Biochemist: The target is a quinol monooxygenase from Bacillota: MIKIVAKNYVKADKVKDYIELAKKLVIATNDKDAGCVHYQLYQDTKDPQVLTFLEEWESEEHLKQHMEAEHFKEMVPALSKFQEKPGELNIYRVAE

The starting binder is a nanobody, numbered sequentially along its chain: EVQLVESGGGLVQAGGSLRLSCVASGIDISNDLMAWYRQPPGNERDWVATILLKIPAYADSVKGRFTVSRDNAKNTLYLQMNSLEPEDTATYYCWDFQADIWGQGTLVTVSS

Modelled complex:
């Protein structure tokens, strides 16, 4: 079980365009990627420019398959262009 | 300033090996989604490999021959290329998703 928090700082005039593209990625990932437990885009309630993917994957192999998918290879690089400054990615396992 | 600098390219015979390096400065790449792309002469840039932490993903054309890895102490991404074929001839670029930056590329030429 892998949990991912991918925080993005989106350019102010690109927030709507970012959300539109990111929703397509969310739909494709949930429809096509085995082992996807949770995959959704969230907007910070205080700063509309902060857009965060919250993800959960059953295994490293499922995450690997996600990174090999055509929708990932097409949309993830496209989304990176909307950032006003470098994002932050954090990866977690269940605490034991 | 944030930069990625590729190195390790060169001329190699078919069946040979090369190790490419991508040194990052101005950012810590330890947790970043990083990738290698290549652009064959006169063609579009193609995806080669992606790495997140220690989890690699590969294009079908390079599986079993190429290995992507990183050394966090050196802030460096690697691509080990074995059993090289003439079709692997390209300029190889590294990319960091979080910063959306590309290196300038390193040329690999594989002769038959």

All structures and binding effects here are computed, not measured.

What happens with L33R in CDR1 together with T50S in CDR2?

Structural biologist: Predicted affinity is much lower. L33 rests against target F72. Arginine keeps that contact, reaches L89 and forms a salt bridge with target E55, while position 50 loses its faint touch on M67. Burying a charge among hydrophobic residues may cost more than the bridge repays, but the two edits aren't separated.

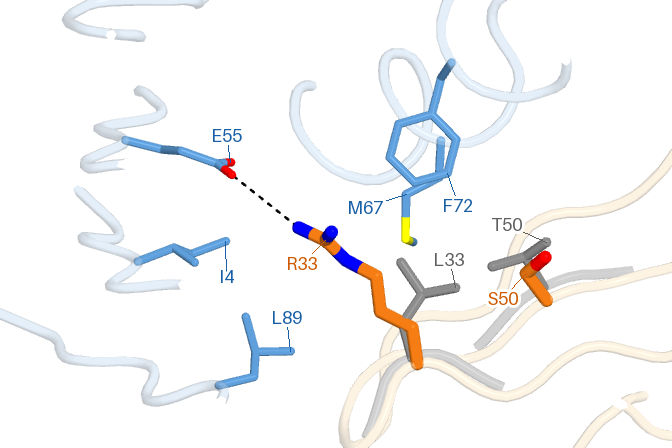
L33R and T50S near target E55, M67, F72 and L89, with old side chains gray, new ones orange and target residues blue. Only one of the repeated predictions is pictured each time, with dashes for its possible hydrogen bonds; the discussion ignores those that don't recur across predictions.

Biochemist: What about D100T, in CDR3?

Structural biologist: It is predicted to destabilize the complex greatly. The aspartate hydrogen-bonds to target S80 and lies against K81; threonine meets Q83 instead. Farther off, binder Y58 and K63 lose their bonds to target E68, suggesting that D100 helps position the whole nanobody.

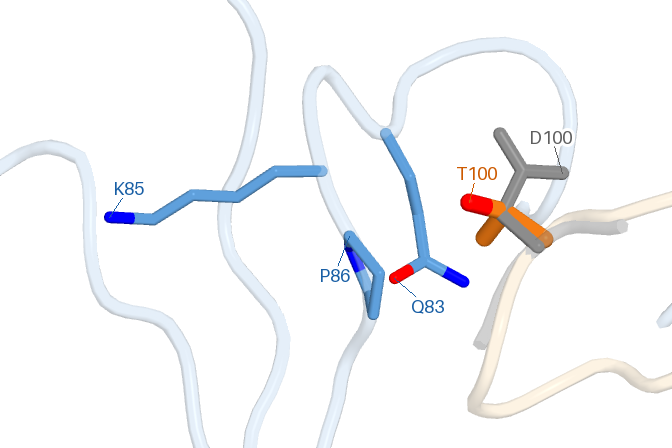
D100T near target Q83, K85 and P86, with the old binder laid onto the new pose.

Biochemist: And P56Q in CDR2 with D100W?

Structural biologist: Predicted affinity is far lower, and the binder's placement is too uncertain to read contacts from. P56 only grazes target K64, whereas D100 bonds to S80, so losing the aspartate is a plausible, unproven cause.

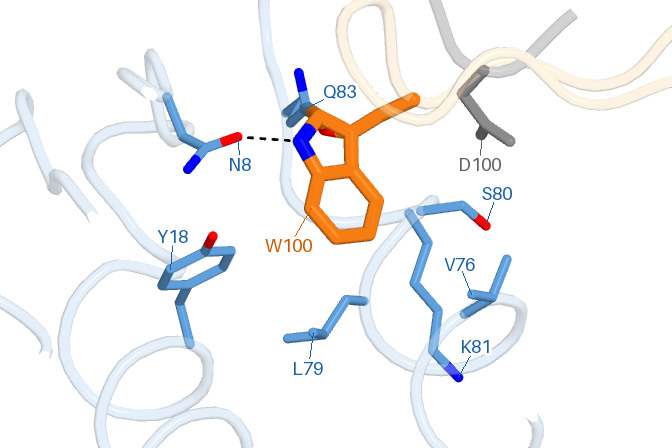
D100W near target V76, L79, S80, K81 and Q83.

Biochemist: How does P56A fare?

Structural biologist: Predicted affinity is about the same, so the starting design remains the running best. Alanine, like proline, just brushes target K64. Binder Y58 loses its backbone hydrogen bond to target E68, and binder L52 its contact with M67, at no apparent net cost.

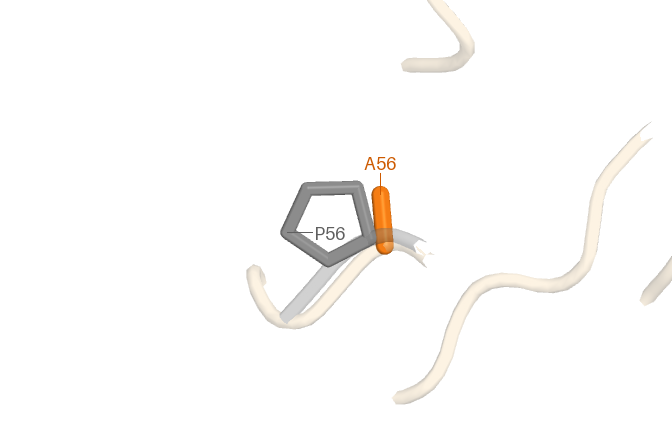
P56A, with no target residue close enough to draw.

Biochemist: What does I55Y do in CDR2?

Structural biologist: The edit is predicted to destabilize the complex. Isoleucine nestles among target E60, L63, K64 and M67. Tyrosine hydrogen-bonds to E60 but gives up the other three, and one exposed polar bond probably cannot replace that packing.

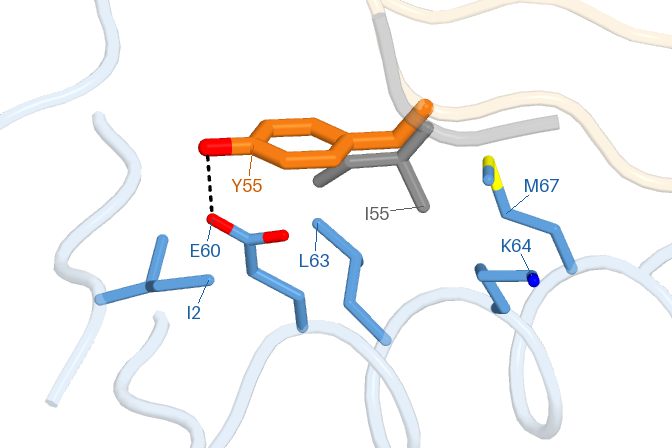
I55Y near target E60, L63, K64 and M67.

Biochemist: And K54H with P56G, in the same loop?

Structural biologist: Predicted affinity is higher, making this variant the running best. K54 has no lasting contact, whereas histidine lies against target E60 and donates a hydrogen bond to it. Glycine still only skims K64, though its flexibility might help the loop settle. The gain belongs to the pair.

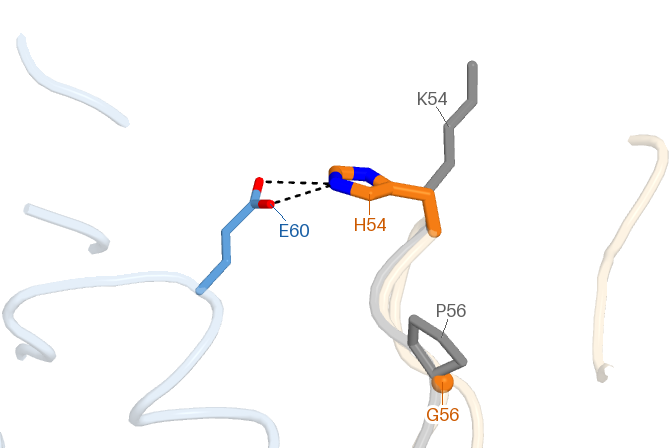
K54H and P56G near target E60.

Biochemist: Building on that, what about L53F with I55F?

Structural biologist: Together they are predicted to destabilize the complex. Position 53 extends its contact from target I91 to L89 and N90. F55 meets L63 and I91 but leaves K64 and M67, and binder H54 loses E60. Two added rings may crowd the loop out of position.

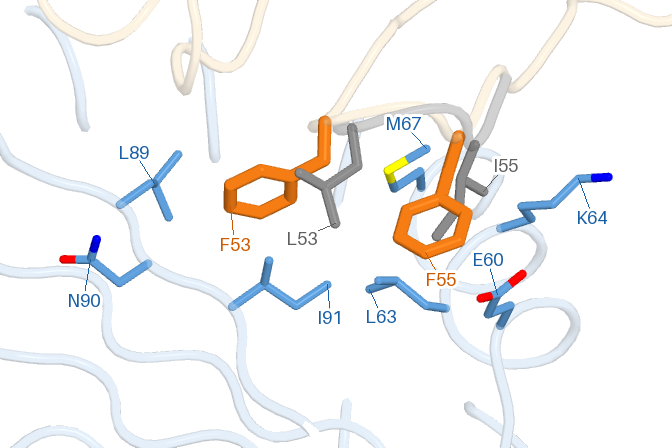
L53F and I55F near target E60, L63, K64, M67, L89, N90 and I91.

Biochemist: What comes of A57S, also in CDR2?

Structural biologist: Predicted affinity is lower. Alanine sits against target M67 and E68. Serine hydrogen-bonds to the backbone of target K64 but leaves M67, while binder W47 and Y58 lose their contacts with E68. This spot seems to prefer a small nonpolar group.

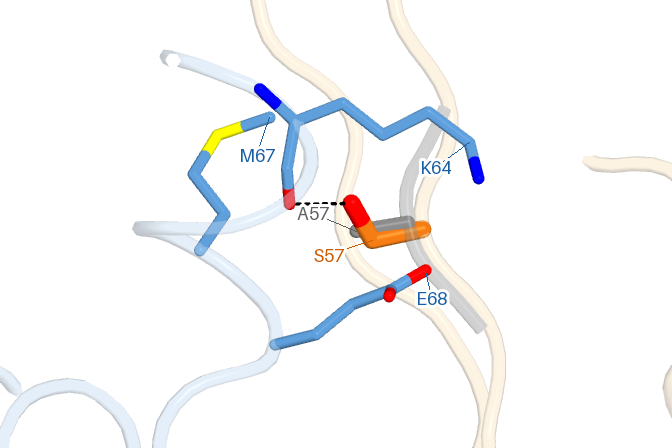
A57S near target K64, M67 and E68.

Biochemist: And L53D?

Structural biologist: This one is predicted to stabilize the complex and becomes the running best. Aspartate touches target I91 just as leucine does, and binder Q98 loses its contact with L89, so these contacts don't explain the gain.

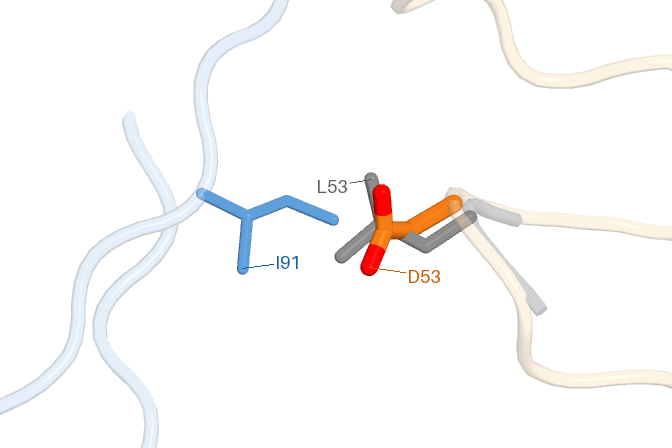
L53D beside target I91.

Biochemist: What happens with Q98N in CDR3?

Structural biologist: Predicted affinity is essentially unchanged, and Q98 stays. Both residues form a backbone-to-backbone hydrogen bond with target G87, which needs no particular side chain. Asparagine adds another bond to that backbone without evident benefit.

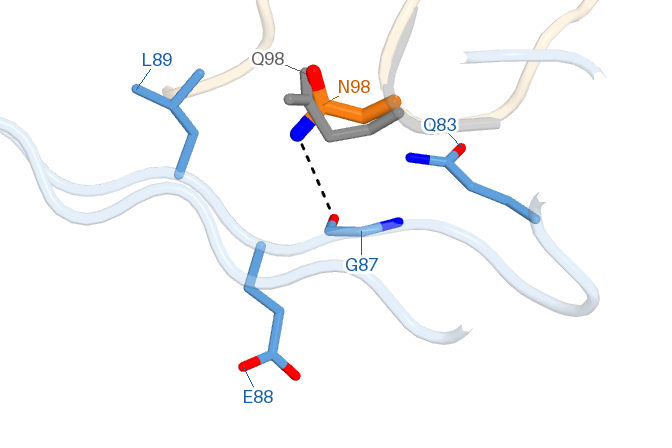
Q98N near target Q83, G87, E88 and L89.

Biochemist: How about N31S in CDR1 with G56S?

Structural biologist: The variant has lower predicted affinity. N31 grazes target L89 and N90, serine only L89, and position 56 still brushes K64. Binder Y58 loses its bond to target E68, but P56A tolerates that loss, so the cause is unclear.

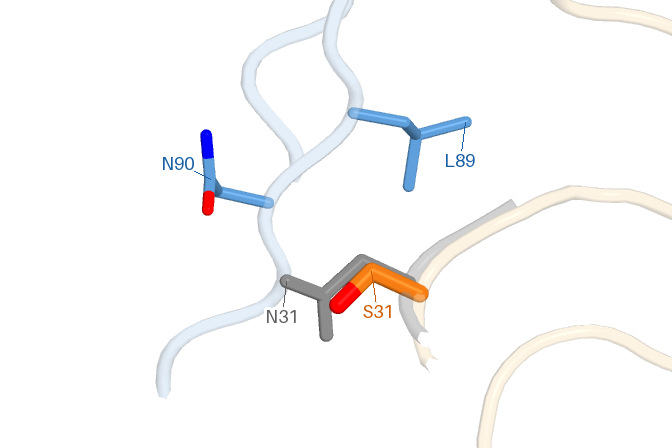
N31S near target L89 and N90.

Biochemist: And N31V with I55T?

Structural biologist: That pair is predicted to destabilize the complex. Valine makes firmer contact with target L89, but threonine keeps only K64 and M67 of isoleucine's four partners, and binder H54 again loses E60. Thinner packing at 55 may be responsible, though neither edit is isolated.

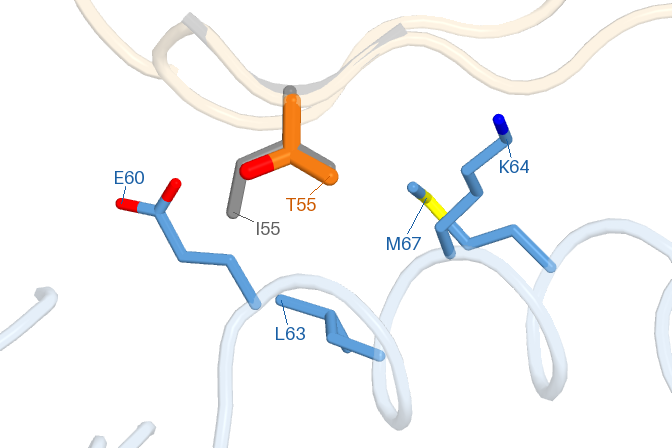
I55T near target E60, L63, K64 and M67.

Biochemist: What does Q98I do?

Structural biologist: With isoleucine, predicted affinity is lower. The backbone bond to target G87 survives and the side chain gains P86 and L89, but binder A99 loses P86. A branched, nonpolar residue may shift the loop where either amide fits.

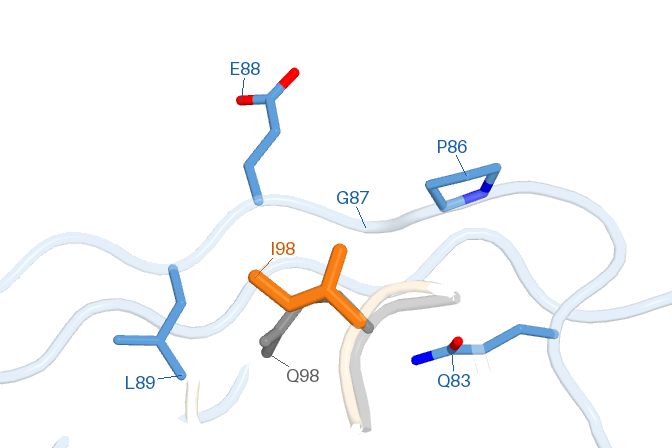
Q98I near target Q83, P86, G87, E88 and L89.

Biochemist: And L33F?

Structural biologist: It is predicted to destabilize the complex. The ring keeps leucine's contact with target F72 and adds M67 and V76. Those additions don't explain a loss, although the ring may be too bulky for the space.

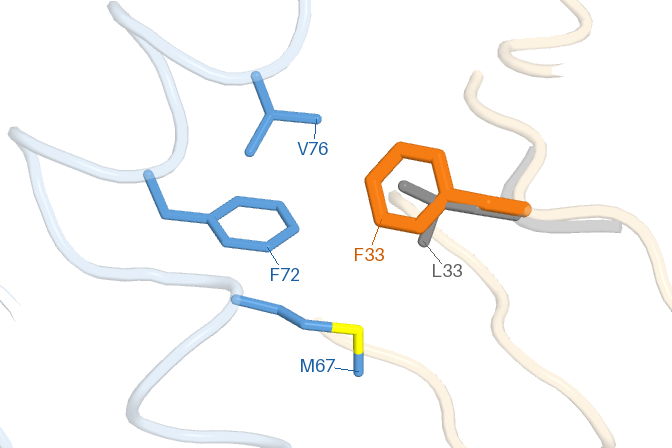
L33F near target M67, F72 and V76.

Biochemist: What about F97N, in CDR3?

Structural biologist: Predicted affinity is higher, and this becomes the running best. Phenylalanine presses on target V76 and S80, while asparagine only skims them and Q83. Next door, binder Q98 gains a backbone hydrogen bond to target Q83 and contacts with E88 and L89. Removing the ring may let the loop lie closer.

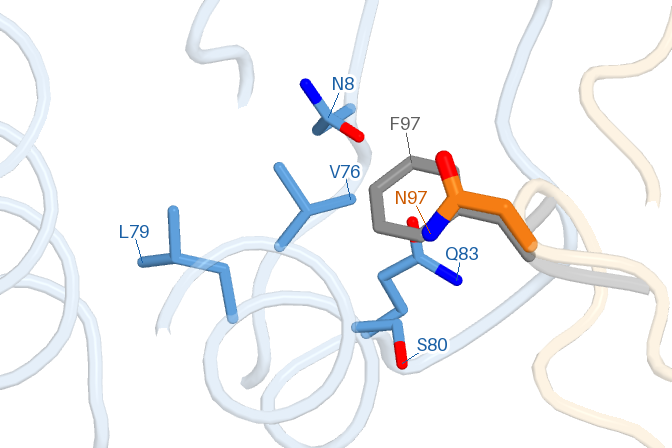
F97N near target V76, L79, S80 and Q83.

Biochemist: From there, what about L52Q in CDR2 with N97Y?

Structural biologist: The combination is predicted to destabilize the complex. Glutamine keeps leucine's contacts with target M67, L89 and I91, but puts a polar group among them. Tyrosine leans on V76 and S80 and hydrogen-bonds to target N8, while binder Q98 loses Q83 and E88. That fits a ring at 97 hindering its neighbor, though either edit could contribute.

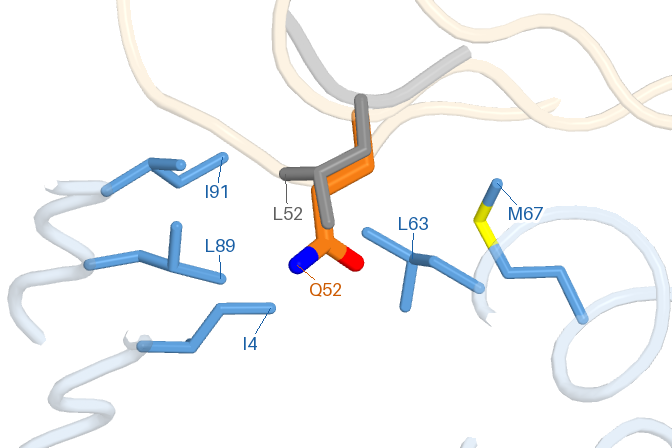
L52Q near target I4, L63, M67, L89 and I91.

Biochemist: And L52I?

Structural biologist: Predicted affinity barely moves, so leucine stays. Isoleucine keeps target M67 but drops L89 and I91, suggesting that this position needn't reach all three.

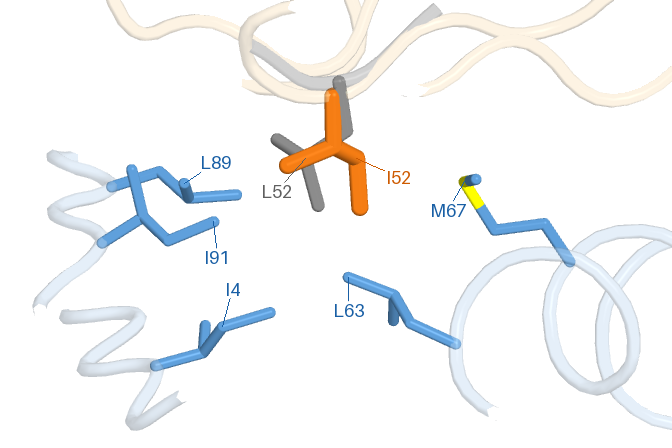
L52I near target I4, L63, M67, L89 and I91.

Biochemist: What does S30E do in CDR1?

Structural biologist: It is predicted to leave the complex about as stable, and is not kept. Neither serine nor glutamate makes sustained contact with the target, so the charge probably faces solvent.

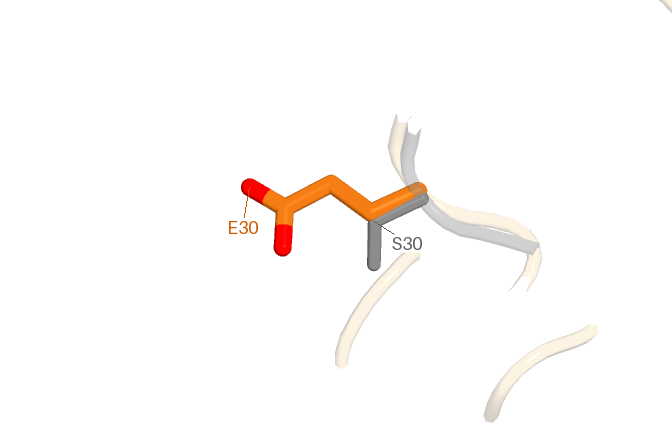
S30E, with no target residue near enough to show.

Biochemist: Which design is best overall?

Structural biologist: The one carrying L53D, K54H, P56G and F97N. Its predicted affinity is much higher than the starting design's, and its interface is modelled with confidence. In that model, D53 also forms a salt bridge with target R93, a possible reason for its benefit.

The sequence is: EVQLVESGGGLVQAGGSLRLSCVASGIDISNDLMAWYRQPPGNERDWVATILDHIGAYADSVKGRFTVSRDNAKNTLYLQMNSLEPEDTATYYCWDNQADIWGQGTLVTVSS

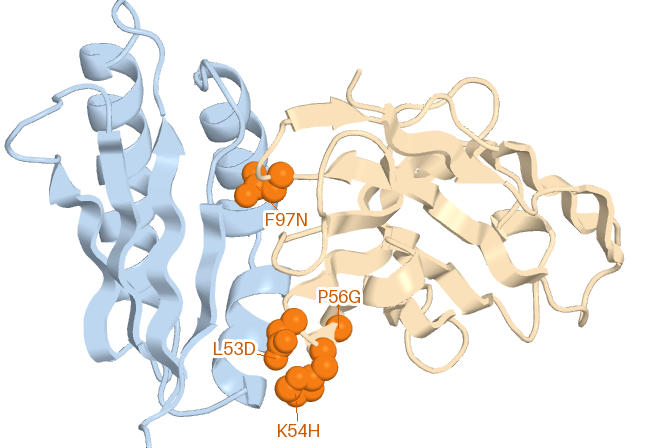
The whole final complex, with the target pale blue, the binder pale orange and side chains that differ from the start as orange spheres.

Biochemist: So what does this target want from a binder?

Structural biologist: The predictions favor modest nonpolar side chains against its helices: L33 on target F72, leucine or isoleucine at 52 on M67, I55 among E60, L63, K64 and M67, and A57 on M67 and E68. Binder W47, Y58 and K63 also engage target E68, and W95 rests on P77, though none of these is varied.

Around that core, the predictions favor polar residues: D53 near target R93, H54 bonding to E60 with glycine at 56, and D100 bonding to S80. In CDR3, they favor asparagine at 97 and an amide at 98, whose backbone pairs with target G87.

They argue against replacing D100 or I55, putting a hydroxyl at 57 or isoleucine at 98, and placing aromatic rings at 33 or 97. An extra contact or hydrogen bond tends not to pay when it disturbs those already there.